Interviewer: The target is a single-stranded DNA cytosine deaminase-like protein from Afrotheria.

Target sequence: MTMVAKDTWDFLFQYENLQFADGRNMTYLCYCVEEKNGDTPMLLHIDVLQNEVAGSHVEILFLSFMRRFLASIDQSLQEARESQVTWYISWSPCADCANTVATFLRERNNVHLRLFASRLYYRDVPEYQQGLRALKEAGAQVEIMSSLEFSDCWDHFVDHQGECFEPWEEMDENVEIFSQKLQDILETR

Starting antibody Fv, numbered sequentially along each chain: VH: QVQLVQSGSELKKPGASVKVSCKASGYTFTIVPIHWVRQAPGQGLEWMGWINTHTGEPTYADDFKGRFVFSLDTSVSTAYLQISSLKAEDTAVYYCARVKRSINELGYWGQGTLVTVSS VL: DIVMTQSPLSLPVTPGEPASISCKSSQSLFDEQYGINALAWYLQKPGQSPQLLIYWASKRLSGVPDRFSGSGSGTDFTLKISRVEAEDVGVYYCKQSYNGHAFGQGTKLEIK

Designer: Every structure and outcome here is computed rather than measured.

Interviewer: What does L:I36G do in the light chain's CDR-L1?

Designer: It scores below the parent, our best design so far. L:I36 rests against the target's F20, and with glycine the complex cannot be modelled reliably. Removing the side chain probably takes away hydrophobic support for that ring.

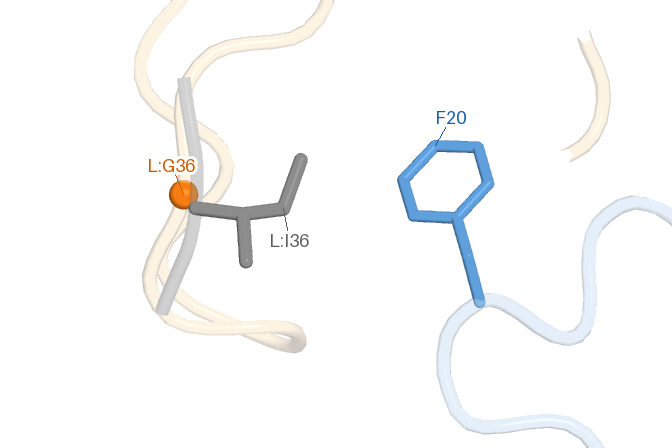
L:I36G beside F20, with the old side chain gray, the new one orange and target residues blue. Throughout, dashed lines are the polar contacts of just the one model drawn; the discussion ignores those that don't recur across predictions.

Interviewer: How about H:R101M, in the heavy chain's CDR-H3, with L:W56L in CDR-L2?

Designer: The calculation strongly disfavors the pair, and finds no dependable binding arrangement. In the parent, H:R101 forms a salt bridge with the target's E16, despite sitting near the positive R24, and L:W56 lies against Q19. Methionine has no charge and leucine offers less surface, so either could be responsible.

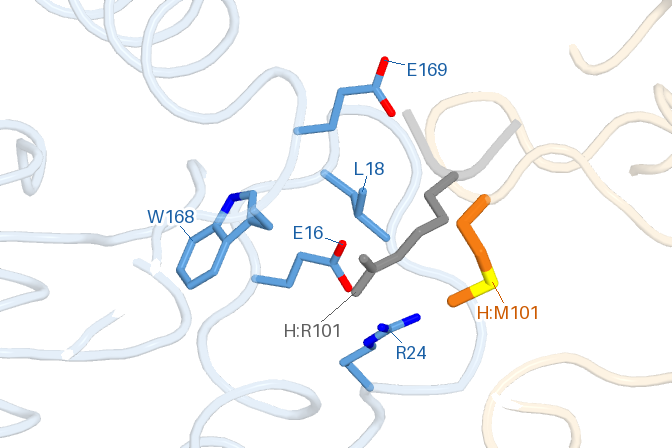
H:R101M with target residues E16, L18 and R24.

Interviewer: And H:I31R in CDR-H1, together with L:D31I in CDR-L1?

Designer: This design scores far above the parent and replaces it. H:I31 touched the target's W9, whereas the longer arginine reaches L12 and W168. L:D31 only grazed F20, but isoleucine settles against it, plausibly a better partner for an aromatic ring than a carboxylate. H:S102 also gains a backbone-to-backbone hydrogen bond with F20. Neither change can be credited alone.

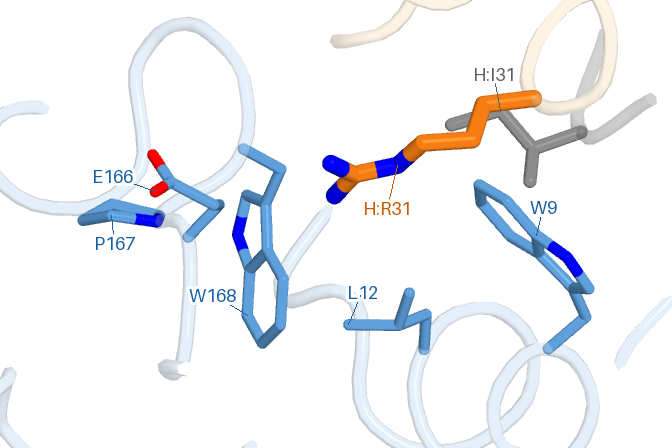
H:I31R with target residues W9, L12 and W168.

Interviewer: What happens with L:Y34S, also in CDR-L1?

Designer: It scores far below the parent. Tyrosine covers the target's F20, A21 and W91 and hydrogen-bonds to the A21 backbone. Serine, apparently too short, keeps only the bond from its own backbone to R123. L:Q33 picks up W91, but H:S102 loses its bond with F20.

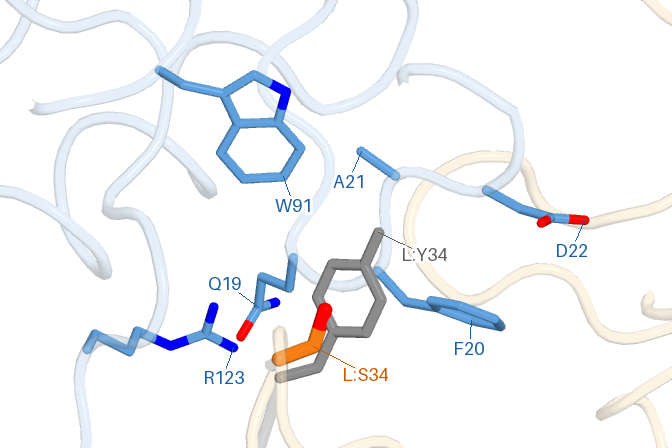
L:Y34S with target residues F20, A21, W91 and R123.

Interviewer: Take H:S102P in CDR-H3 with L:I36L.

Designer: These are heavily disfavored by the calculation, with no trustworthy model of the complex. H:S102 hydrogen-bonds to the target's F20 and E170, and proline has neither a backbone NH nor a hydroxyl. Leucine's different branching might also fit F20 less well.

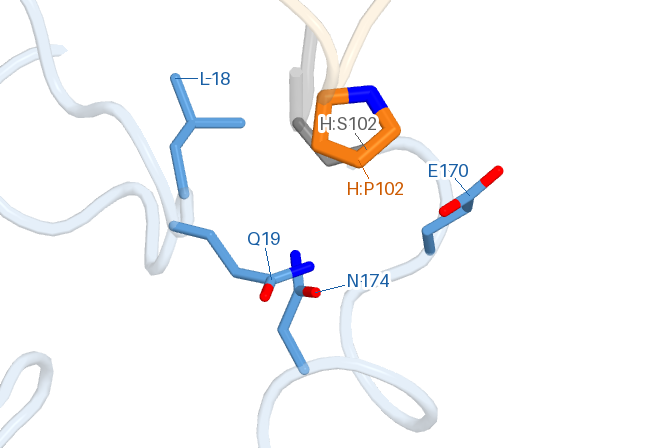
H:S102P with target residues Q19, E170 and N174.

Interviewer: What about L:E32Q and L:G35N, both in CDR-L1?

Designer: The design scores about level with the parent, which stays. Glutamine keeps glutamate's contact with the target's Y122 but loses V125. Asparagine touches and hydrogen-bonds to D124, which glycine hardly reached, and L:Y34 adds contact with Q19. Gains and losses may cancel.

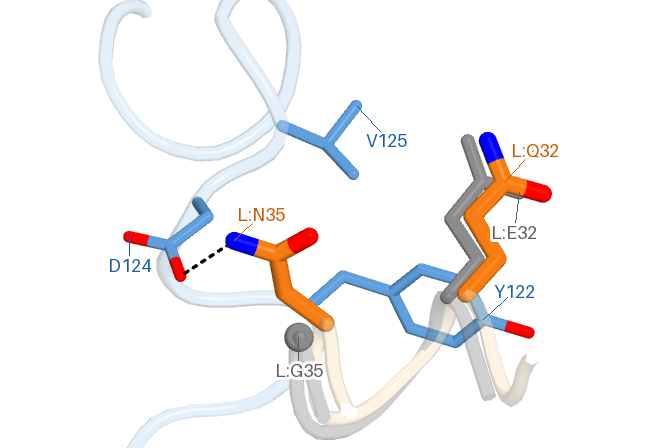
L:E32Q and L:G35N with target residues Y122, D124 and V125.

Interviewer: How does L:Q33L fare in the same loop?

Designer: The calculation favors it, so it becomes the parent. Leucine retains glutamine's contacts with the target's Y121 and Y122, including a backbone bond with Y122, and adds W91. A nonpolar side chain probably suits this aromatic cluster. Nearby, L:Y34 gives up W91 but gains a hydrogen bond to the D22 backbone, and L:A38 meets F20.

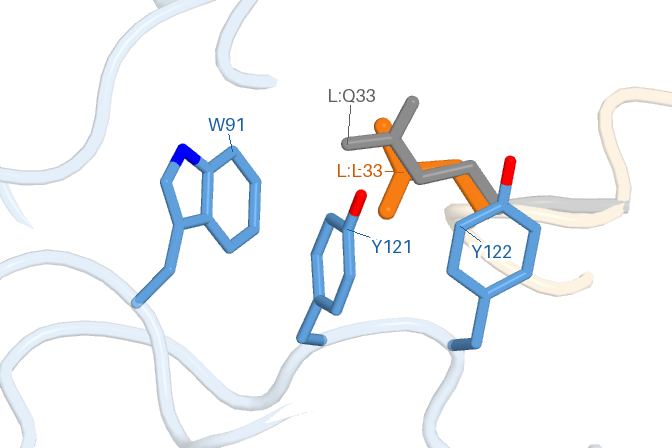
L:Q33L with target residues W91, Y121 and Y122.

Interviewer: And H:H54N in CDR-H2, combined with L:E32S?

Designer: Together they score well below the parent. Asparagine still touches the target's W9, as histidine did, while serine keeps Y122 and loses V125. That modest difference doesn't explain so large a drop, and the two effects can't be separated.

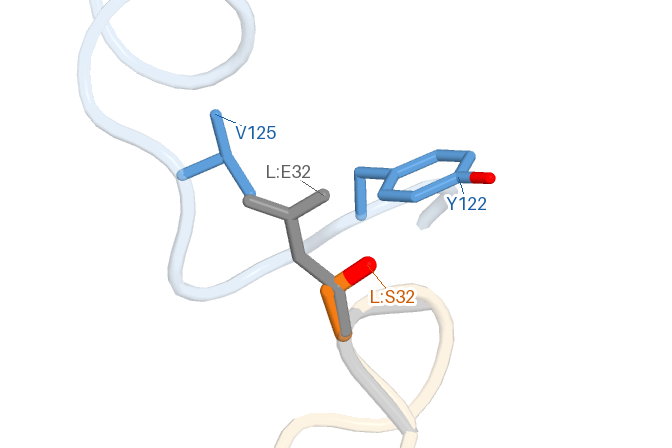
L:E32S with target residues Y122 and V125.

Interviewer: Suppose the only change is L:E32F.

Designer: That scores below the parent. Phenylalanine touches the target's Y122 but misses V125. Glutamine and serine missed it too, so glutamate may be best suited to spanning both, although the glutamine design held level without that contact.

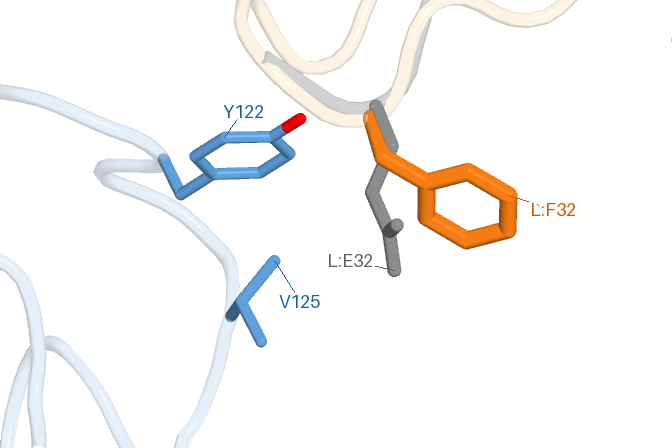
L:E32F with target residues Y122 and V125.

Interviewer: What comes of pairing H:S102P with L:L33A?

Designer: The calculation strongly disfavors it and cannot place the antibody with confidence. In this parent, H:S102 hydrogen-bonds to the target's Q19, F20, E170 and N174. Proline would likely disrupt that network, while alanine removes most of the side chain that meets the aromatic cluster. Both proline designs fall sharply, but each carries a second change.

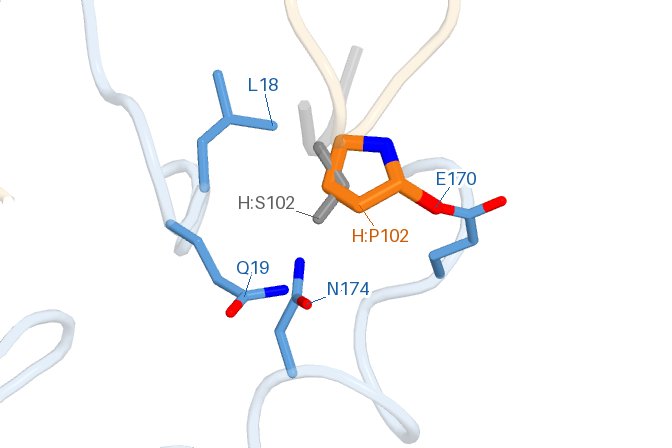
H:S102P with target residues L18, Q19, E170 and N174.

Interviewer: How does L:Y34W compare?

Designer: It scores far below the parent. Tryptophan lies against the target's Q19, F20 and A21, but tyrosine's hydrogen bonds to the A21 and D22 backbone disappear, and L:A38 loses F20. An aromatic ring alone seems insufficient.

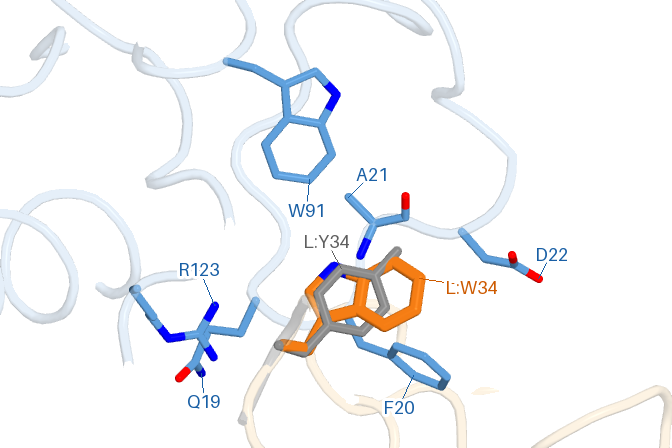
L:Y34W with target residues Q19, F20, A21 and D22.

Interviewer: And L:G35R, next door?

Designer: It is strongly disfavored by the calculation. Arginine gains contact with the target's D124, but forms no salt bridge. L:Y34 regains W91, yet L:E32 loses V125, and the backbone bonds from L:L33 to Y122 and H:S102 to F20 go. So long a side chain may unsettle the fit, where the smaller asparagine seemed tolerable.

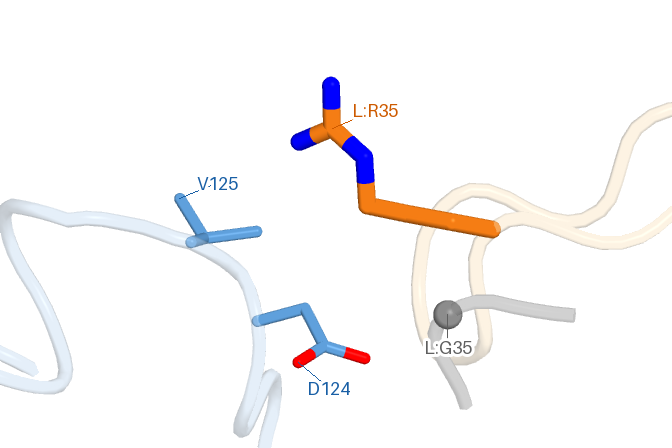
L:G35R with target residues D124 and V125.

Interviewer: What about H:R31T with L:Y34V?

Designer: The pair scores far below the parent. Threonine makes no lasting contact where arginine reached the target's L12 and W168. Valine keeps only F20, losing A21 and all the hydrogen bonds at that position, and H:S102 loses its F20 bond. Both shorter side chains may contribute.

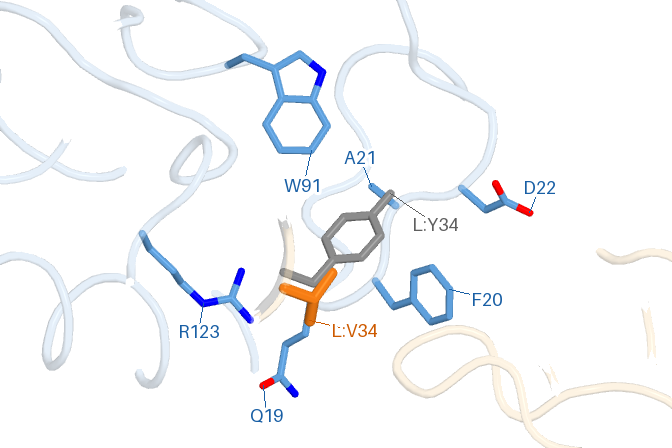
L:Y34V with target residues F20, A21, D22 and R123.

Interviewer: Where does L:Y34M land?

Designer: Far below the parent. Methionine preserves contact with the target's F20 and A21 and the backbone bond to R123, but not the bonds to A21 and D22. Every replacement here loses the A21 bond, suggesting that tyrosine matters for holding a hydroxyl at the right distance.

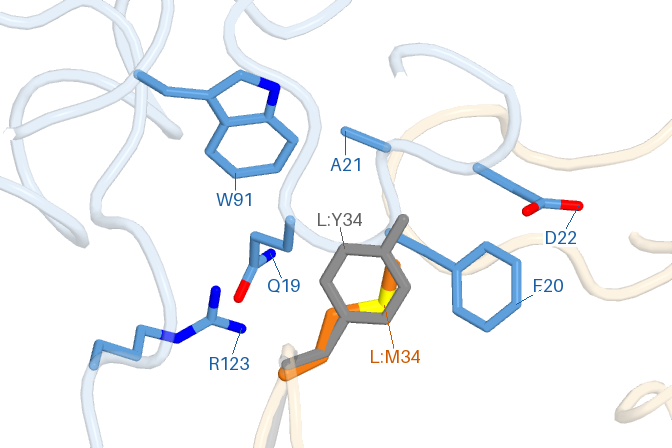
L:Y34M with target residues F20, A21, D22 and R123.

Interviewer: And H:H54Q alongside L:G35K?

Designer: The calculation disfavors them by a wide margin, leaving the binding geometry uncertain. Glutamine replaces the ring that lies against the target's W9, and lysine, like arginine, puts a long positive side chain near D124. Either could be costly.

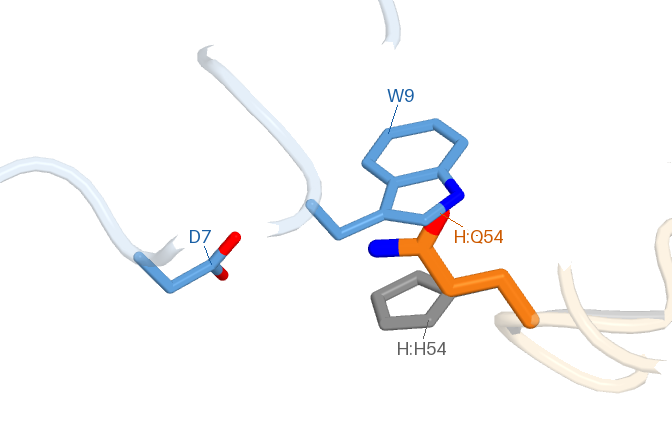
H:H54Q laid onto the parent's pose, with target residues D7 and W9.

Interviewer: What does H:S102N do?

Designer: It scores above the parent and is kept. Like serine, asparagine hydrogen-bonds to the target's F20, E170 and N174. It also bonds to the Q19 backbone and nestles against Q19 and E170, so the larger amide probably fills this polar site better. Elsewhere, H:T30 gains a backbone hydrogen bond to W9, H:R31 a salt bridge with E16, and H:N104 contact with D22. Lost are the H:R98 salt bridge with E169 and the bonds from L:L33 to Y122 and L:Y34 to D22.

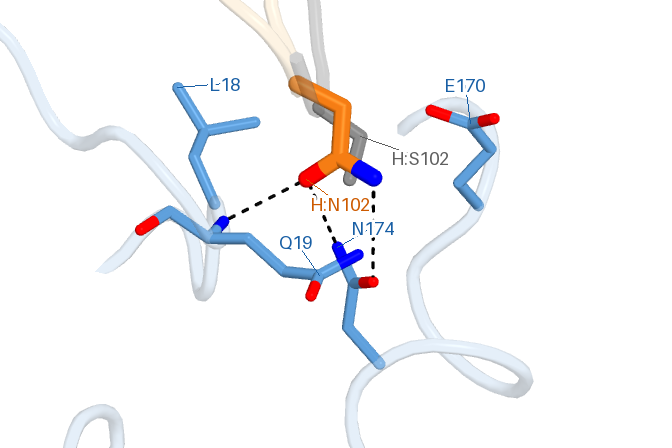
H:S102N with target residues Q19, E170 and N174.

Interviewer: Which design is best overall?

Designer: This one, carrying H:I31R, H:S102N, L:D31I and L:Q33L. It scores far above the start, and its interface is predicted with confidence.

Its sequence: VH: QVQLVQSGSELKKPGASVKVSCKASGYTFTRVPIHWVRQAPGQGLEWMGWINTHTGEPTYADDFKGRFVFSLDTSVSTAYLQISSLKAEDTAVYYCARVKRNINELGYWGQGTLVTVSS VL: DIVMTQSPLSLPVTPGEPASISCKSSQSLFIELYGINALAWYLQKPGQSPQLLIYWASKRLSGVPDRFSGSGSGTDFTLKISRVEAEDVGVYYCKQSYNGHAFGQGTKLEIK

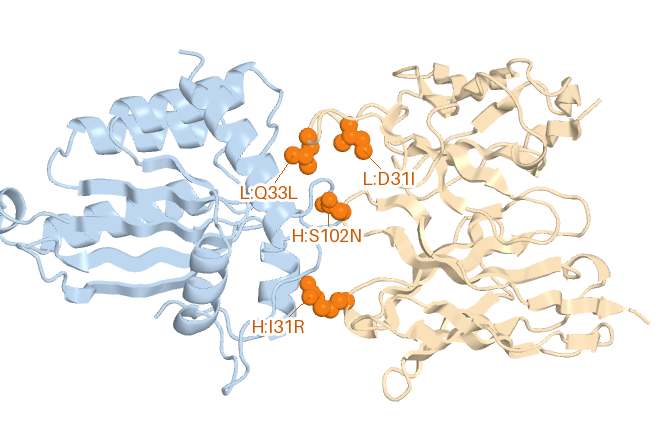
The final complex, with the target pale blue, the binder pale orange and changed side chains as orange spheres.

Interviewer: So what does this target want from a binder?

Designer: The predictions favor surrounding its F20 with hydrophobic side chains: L:I31, L:I36, L:Y34 and L:W56. Tyrosine at L:34 also bonds to the A21 backbone, and no tested substitute matches it. Leucine suits L:33, against W91, Y121 and Y122, while glutamate at L:32 spans Y122 and V125.

On the heavy chain, they favor asparagine at H:102, bonding to Q19, F20, E170 and N174. The best design also has arginines at H:31 and H:101 facing E16, and histidine at H:54 against W9, though those positions only change in pairs.

The calculations argue against replacing L:Y34, stripping L:36 to glycine, or putting phenylalanine at L:32 or arginine at L:35. Proline at H:102 and lysine at L:35 look unwise too, on evidence from paired changes alone.